The starting design is a 94-residue minibinder directed at an IrrE N-terminal-like domain-containing protein from Floricoccus tropicus. All structures here are computed, and each effect on binding is a prediction drawn from the modelled interface, with nothing measured.

Target sequence: MEKFPPSSVVTKNGFFAKDLNTIFLRNNLTSTVHDKTIYHEIKHRDHYPAQYKNNPILCENEADRFMIRKLIEQYMTELDLEPEEFNWTRFVQYYDLPTTTNAEMVQSEFFDYINNLV

Starting binder sequence: QVFPAEYNEDPNDGGGIVLAPSEEDAERAIKFLKDLKVDVTIVVMLTQEEYDKVAAEYAKNSGSYSASFSLDSLDPEVAAIIAAALRRARRARR

The two are predicted to dock like this:
């Protein structure tokens, strides 16, 4: 079970400061860590402090789902994959995502990605 | 240094801004702001030491005024950079 600090509270590689509309990043991040961090933190623009205080797990899950969806889009496009070629375990390894905490999110977001290809 | 990430047809939208030591350091963040086409978003790339200070201050204060508190407690050079970036972002949004 994942537990995350509130929005605007310190994470390892970056955080979003709502009042400044600013993402703070550690420099010298690898490209995958950079991408994961920005996608996750940018979703917190949609979260208000009271919302985060009352339901931090939901807010963090929303940020993780947004991140995973954007990473799926990136992964499928950059590697020129067909839907049948997607393997969620390889995806998780490619981005160094925690498998136990994100498996349901990855599979759910991939299903939604496929349904929106039209 | 200040790197604009302009991406809108409307010149009044302002786009995003990246603060980084060099364009090489900022390159990926600039690309992301352009690709996402978000409204004004500022990305500040901090050294490890700066990041730890800002992060520690934010961890101590999760209240409704954390941004004001954090800006006052930042290194004056970092705070000045953020303040200048916010002024530039506001002008660009006009």
């Amino acid at each position: 079970m994942e537990k995350f600090p509130p929005s605007s509270v310190v994470t390892k590689n970056g955080f979003f400061a709502k009042d400044l509309n600013t993402i703070f990043l550690r420099n010298n991040l690898t490209s995958t860590v950079h991408d994961k961090t920005i996608y996750h933190e940018i979703k917190h623009r949609d979260h208000y402090p009271a919302q985060y205080k009352n339901n931090p797990i939901l807010c963090e899950n929303e940020a993780d789902r947004f991140m995973i969806r954007k990473l799926i889009e990136q992964y499928m496009t950059e590697l020129d994959l067909e839907p049948e070629e997607f393997n969620w375990t390889r995806f998780v390894q490619y981005y160094d995502l925690p498998t136990t905490t994100n498996a349901e999110m990855v599979q759910s977001e991939f299903f939604d990605y496929i349904n929106n290809l039209v | 240094q200040v790197f604009p990430a302009e991406y809108n047809e409307d010149p009044n939208d302002g786009g995003g801004i990246v603060l980084a030591p060099s364009e090489e350091d900022a390159e990926r963040a600039i690309k992301f702001l352009k690709d996402l086409k978000v409204d004004v978003t500022i990305v500040v790339m901090l050294t490890q030491e700066e990041y730890d200070k800002v992060a520690a201050e934010y961890a101590k204060n999760s209240g409704s005024y954390s941004a004001s508190f954090s800006l006052d407690s930042l290194d004056p050079e970092v705070a000045a950079i953020i303040a200048a970036a916010l002024r530039r972002a506001r002008r660009a949004r006009r």

The binder's third strand pairs with a target strand, with backbone hydrogen bonds running from binder I42, V44 and L46 to target N21, I23, L25 and N27. On one side, the binder's first helix lays R28, F32 and L36 against the target helix bearing D35, Y39 and I42. On the other, its second helix brings Y51, V54 and Y58 to the surface around target F15. Every edit below is to the binder.

## Trial 1: L36I and V43S

L36, in the first helix, rests against target Y39 and I42, while V43, in the pairing strand, meets target L25. Together, L36I and V43S are predicted to weaken binding. The variant has no reliable placement on the target. Serine may cover L25 poorly, or the β-branched isoleucine may sit badly in the helix; the effects cannot be separated.

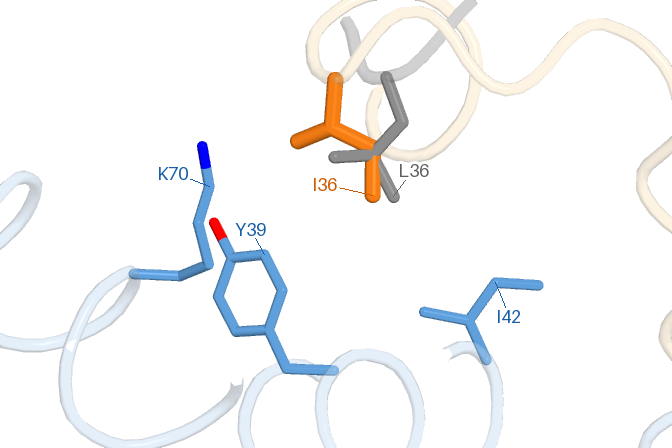
L36I near target Y39 and I42, with the old side chain gray, the new one orange and target residues blue. Each close-up shows one of several predicted models, with close polar atoms joined by dashes; the text counts only contacts that most of the models share.

## Trial 2: Y51D

Y51 lies among target K12 to F15 and F24 to R26, and hydrogen-bonds to the backbone of target T11 and G14. The Y51D change seems to hurt predicted binding. No dependable complex emerges, plausibly because a short, charged aspartate can neither fill the ring's space nor reach its hydrogen-bond partners.

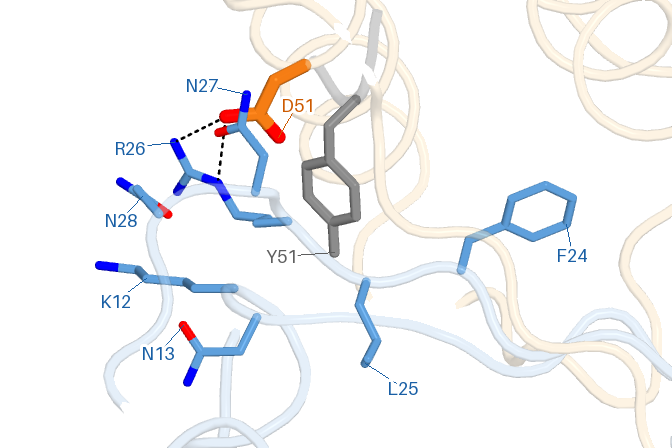
Y51D beside target K12, N13, F24, L25 and R26.

## Trial 3: R28F, I42E and Y51A

Binder R28 forms a salt bridge with target D35, binder I42 lies against target T22, and Y51 occupies the site just described. Probably, R28F, I42E and Y51A leave the binder holding the target less tightly in the model. Its position becomes uncertain. Removing a charge pair, charging the strand and deleting the ring could each contribute.

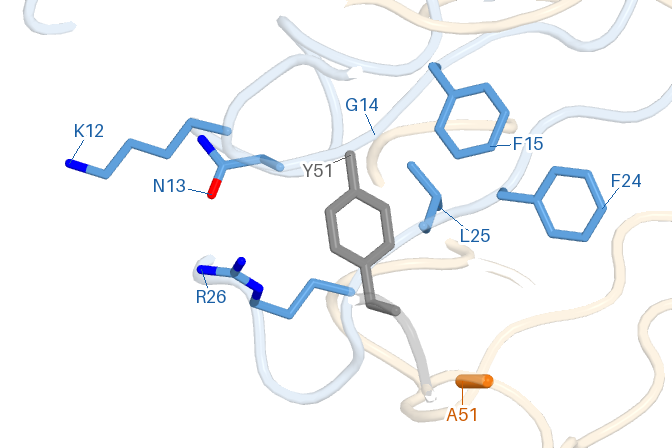
Y51A, overlaid on the earlier design's pose, near target G14, F15, L25 and R26.

## Trial 4: I42E, T47Q and L86F

Besides strand residue I42, this trial alters T47, a loop residue grazing target N27, and L86, which contacts target L20 from the third helix. Relative to the running best, I42E, T47Q and L86F make the predicted interaction weaker. The binder finds no convincing position. Glutamate favors strands less than isoleucine does, and phenylalanine may crowd L20, but neither is tested alone.

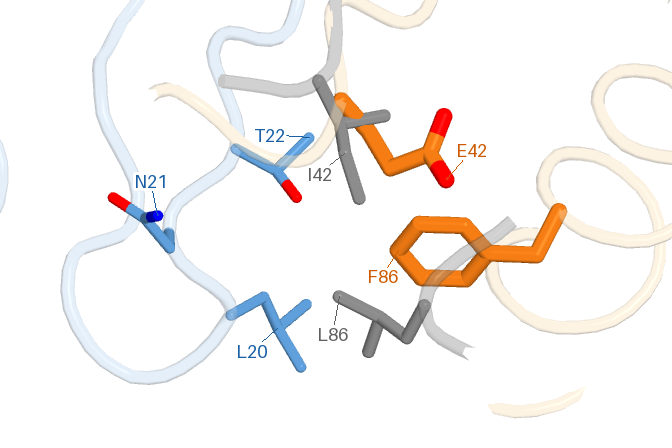
I42E and L86F near target L20, N21 and T22.

## Trial 5: I82M

I82, in the third helix, only brushes target L20. After I82M, the binder is expected to bind more loosely. The modelled arrangement is unreliable, a result that so light a contact does not explain.

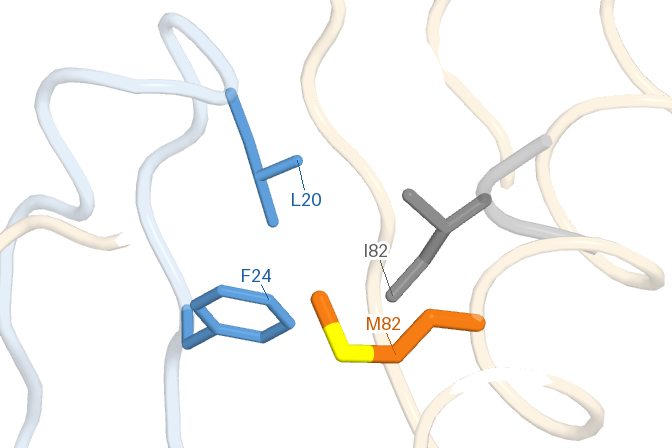
I82M, overlaid on the earlier design's pose, near target L20 and F24.

## Trial 6: V38I and A55L

V38, in the loop before the pairing strand, touches target I42, and A55, in the second helix, just reaches target F15. V38I with A55L weakens computed binding. The complex cannot be placed with confidence. Both edits add bulk, so crowding at either site is possible.

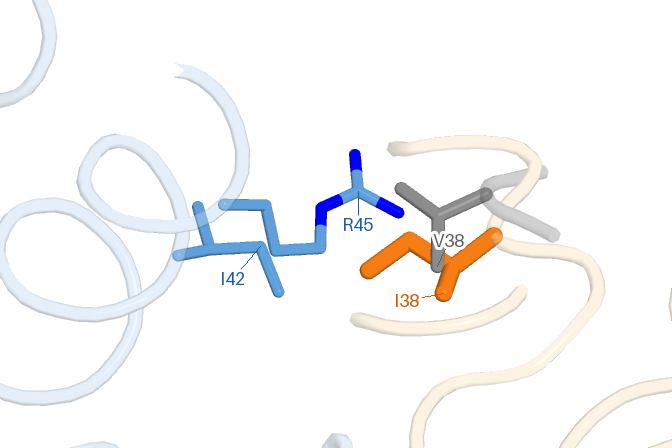
V38I near target I42 and R45.

## Trial 7: A29F, V44E and A67P

Helix residue A29 skims target H34 and I38, strand residue V44 lies against target T22 and F24, and loop residue A67 grazes target D19. The A29F, V44E and A67P changes seem to hurt predicted binding. No trustworthy binding mode results. A carboxylate beside F24, a bulky ring in the helix and a proline constraining the loop are all possible causes. The starting design remains the running best.

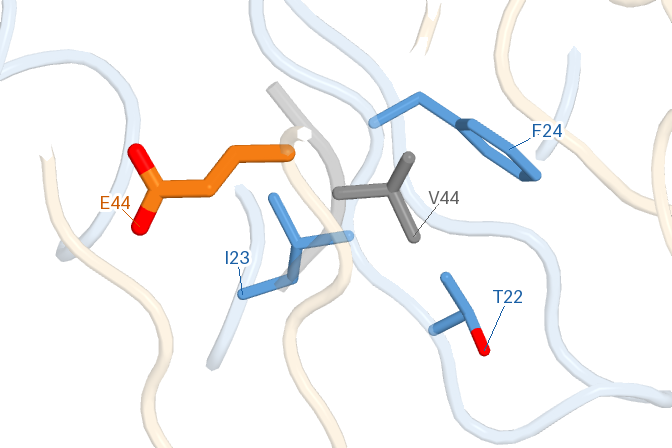
V44E, overlaid on the earlier design's pose, near target T22, I23 and F24.

## Trial 8: L36G

This edit removes the leucine side chain that meets target Y39 and I42. Probably, L36G leaves the binder gripping the target more tightly in the model, and it is carried forward.

G36 has no consistent target contact, and the binder shifts. Binder T41 gains a hydrogen bond to target N21 and binder F69 reaches target D19, while binder R28 leaves target S31 and H34 and binder F32 leaves target D35. A smaller, more flexible residue may let the binder settle differently, so the benefit appears indirect.

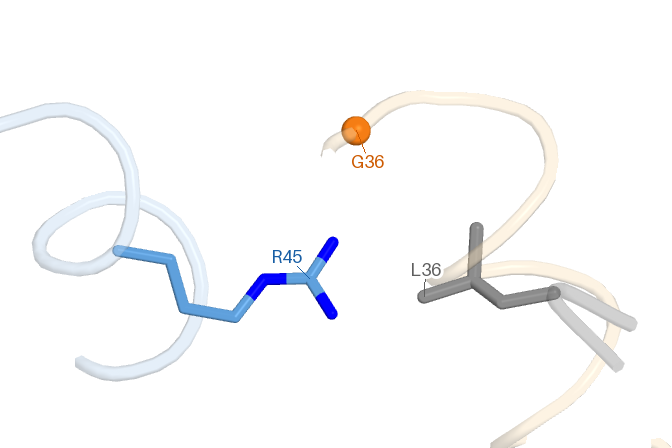
L36G near target R45, with the old binder laid onto the new pose.

## Trial 9: L46E and Y58Q

L46, just past the strand, touches target F24 and pairs through its backbone with target L25 and N27. Y58, in the second helix, now contacts target F15 and A17 and hydrogen-bonds to target D19. Relative to the running best, L46E and Y58Q make the predicted interaction much stronger, and both are kept.

The binder adopts a different pose, in which E46 only grazes N27 and Q58 retains F15. Binder T41 now makes the backbone bonds to target N21 and I23 that binder I42 made at the start, so the strand pairing has slipped by one residue. Replacing two large hydrophobic side chains with polar ones may favor this arrangement, though neither edit can be credited alone.

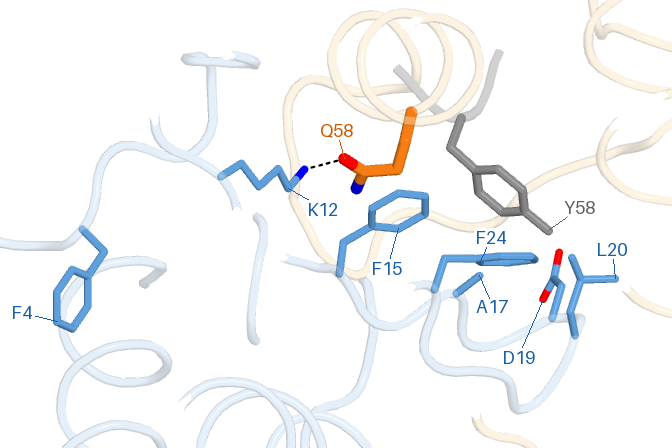
Y58Q near target F15, A17, D19 and L20.

## Trial 10: Y51F and Q58L

Y51 now hydrogen-bonds to the backbone of target K12 and G14 and lies against target F15, L25 and R26; Q58 also touches F15. After Y51F and Q58L, the binder is expected to bind more loosely.

F51 occupies much the same site but makes neither hydrogen bond. L58 still meets target F15, whereas binder F69 loses it. The missing hydroxyl is a likely cause, although Q58L may share responsibility.

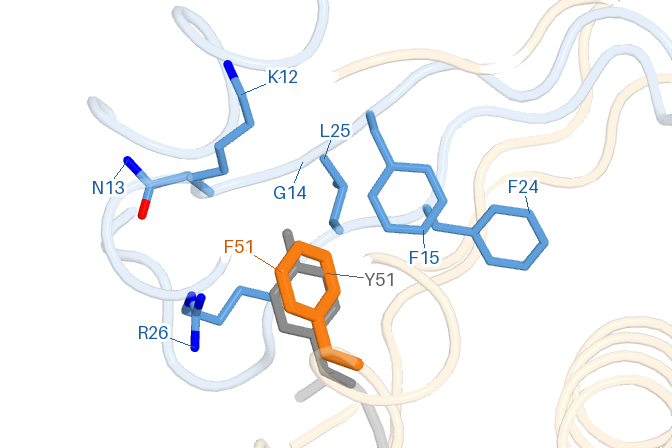
Y51F among target K12, G14, F15, L25 and R26.

## Trial 11: Y51M, Y65N and S68K

Alongside Y51, two loop residues change: Y65, which contacts target Y52, and S68, which hydrogen-bonds to target D19. Y51M, Y65N and S68K are predicted to weaken binding greatly.

M51 keeps only target G14 and F15, and N65 stays against Y52. K68 loses the hydrogen bond and forms no salt bridge with D19, despite its opposite charge. The combined loss of ring packing and well-placed hydroxyls probably accounts for the result.

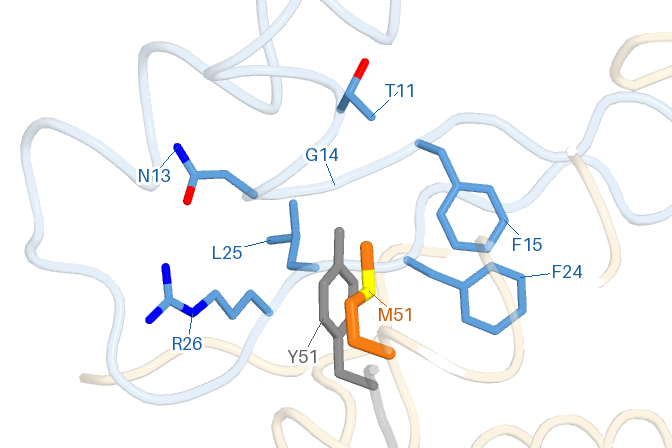
Y51M near target G14, F15, L25 and R26.

## Trial 12: R28F, T41R and D52I

Binder R28 and D52 form salt bridges with target D35 and R26, respectively, and T41 sits against target T22. The R28F, T41R and D52I changes seem to hurt predicted binding badly.

F28 lies against target D35 and Y39, and I52 against target V9 and V10. R41 keeps the strand pairing and adds hydrogen bonds to target T22 and the backbone of target L20, but binder Q48 lets go of R26. The new contacts apparently fail to compensate for leaving the target's charged groups without their partners.

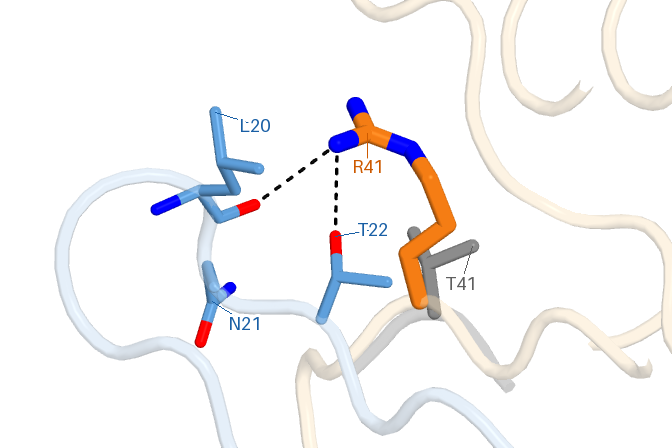
T41R near target L20, N21 and T22.

## Trial 13: V40L, V44I and S64N

In the strand, V40 contacts target N21, I23, I42 and R45, and V44 contacts target L25. Loop residue S64 only brushes target Y52. Probably, V40L, V44I and S64N leave the binder bound more tightly in the model, and all are carried forward.

L40 keeps those partners except I42, and I44 stays on L25. N64 hydrogen-bonds to target H40, E41 and H44, touches target V10 and F15, and uses its backbone to bond with target F16 and Y52. An amide that both donates and accepts hydrogen bonds suits this polar site. S64N is thus the most plausible contributor, though it is not isolated.

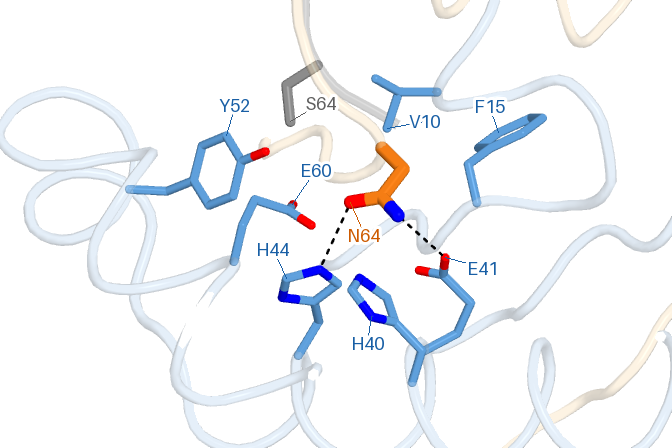
S64N among target V10, F15, H40, E41, H44 and Y52, with the old binder laid onto the new pose.

## Trial 14: D75S

D75 lies in a loop with no lasting target contact. Relative to the running best, D75S makes the predicted interaction weaker.

S75 also stays clear of the target. Elsewhere, binder I44 and E46 gain contact with target N27, while binder N64 loses target F15 and its hydrogen bond to target E41. The effect is presumably indirect, and the contacts do not show how it arises.

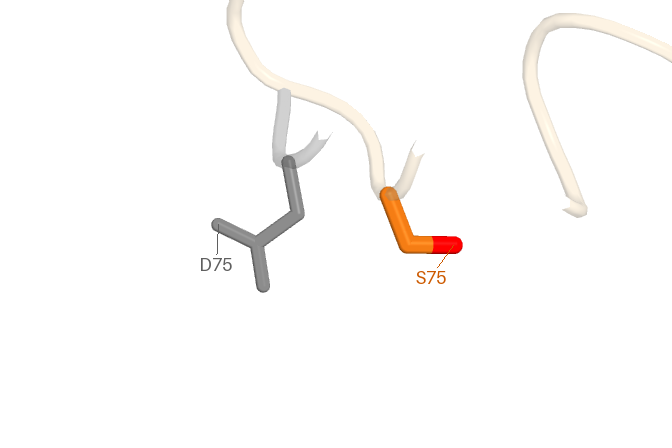
D75S, with the old binder laid onto the new pose and no target residue close enough to draw.

## Trial 15: T41I

T41 pairs with the backbone of target N21 and I23 and rests against target T22. After T41I, the binder is expected to bind more loosely.

I41 keeps these contacts, while binder L71 moves from target F24 to L20. A small polar side chain may suit the neighborhood of T22 better, but the contacts offer no clear explanation.

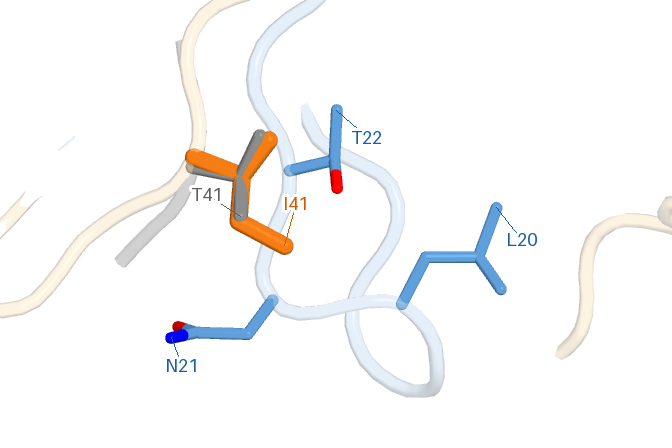
T41I near target L20, N21 and T22.

## Trial 16: Y51L, A55D and L71A

In the running best, Y51 hydrogen-bonds to the backbone of target T11 and G14, A55 grazes target T11 and F15, and loop residue L71 covers target F24. Y51L, A55D and L71A sharply weaken computed binding.

The binder shifts. L51 touches target F15, F24 and R26 without hydrogen bonding, A71 falls out of contact, and binder N64 loses its backbone pairing with target F16. D55 forms a salt bridge with target K12, which apparently cannot offset these losses.

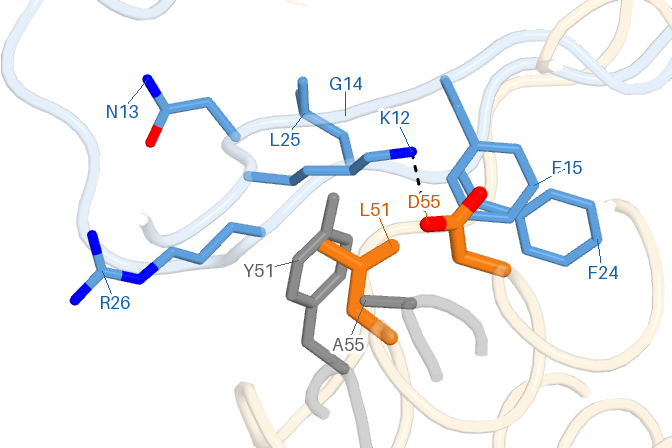
Y51L and A55D near target K12, F15, F24 and R26.

## Trial 17: Y51A and Y65F

Y51 changes here together with Y65, which now nestles among target F16, K18, H44, Y48, P49 and Y52 and hydrogen-bonds to the backbone of target H47. The Y51A and Y65F changes seem to hurt predicted binding severely.

A51 retains only target R26, and F65 merely skims target F16 and A17. The binder moves, and its N64 again loses the pairing with F16. Both tyrosines may be anchors, but the importance of the Y65 hydroxyl remains uncertain because the ring at position 51 is removed at the same time.

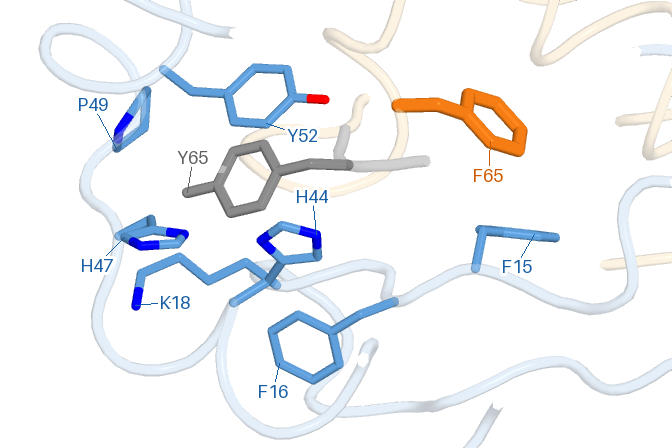
Y65F near target F16, K18, H44, H47, P49 and Y52.

## The final design and the target's preferences

The best design overall comes from trial 13 and carries L36G, V40L, V44I, L46E, Y58Q and S64N. Its interface is modelled with confidence, and it is predicted to bind far better than the start.

Final binder sequence: QVFPAEYNEDPNDGGGIVLAPSEEDAERAIKFLKDGKVDLTIVIMETQEEYDKVAAEQAKNSGNYSASFSLDSLDPEVAAIIAAALRRARRARR

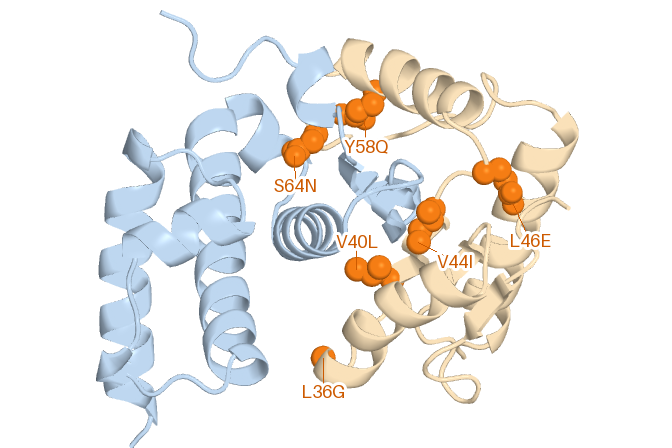
The final complex, with the target pale blue, the binder pale orange and side chains that differ from the start as orange spheres.

The predictions favor a binder strand that pairs with target N21, I23 and L25 through positions 41, 43 and 45, with threonine at 41 and aliphatic side chains at 40, 42 and 44. They consistently favor tyrosine at binder position 51, whose ring lies against target L25 and R26 while its hydroxyl can reach the backbone around G14. Every variant replacing it fares worse, though only Y51D is tested alone.

The binder's loop from 64 to 71 supplies another anchor. The favored design places asparagine at 64 against target H40, E41 and H44, tyrosine at 65 beside target H47 to Y52, serine at 68 against target D19, and hydrophobic F69 and L71 over target F24. Around these, binder R28 pairs with target D35, binder F32 covers target I38 and Y39, and binder Q48 hydrogen-bonds to target R26. Glycine at 36, and glutamate at 46 together with glutamine at 58, appear to help by permitting this pose.

The predictions argue against trading these salt bridges and hydrogen bonds for hydrophobic bulk, and against assuming that a residue outside the interface, such as binder D75, can be changed freely.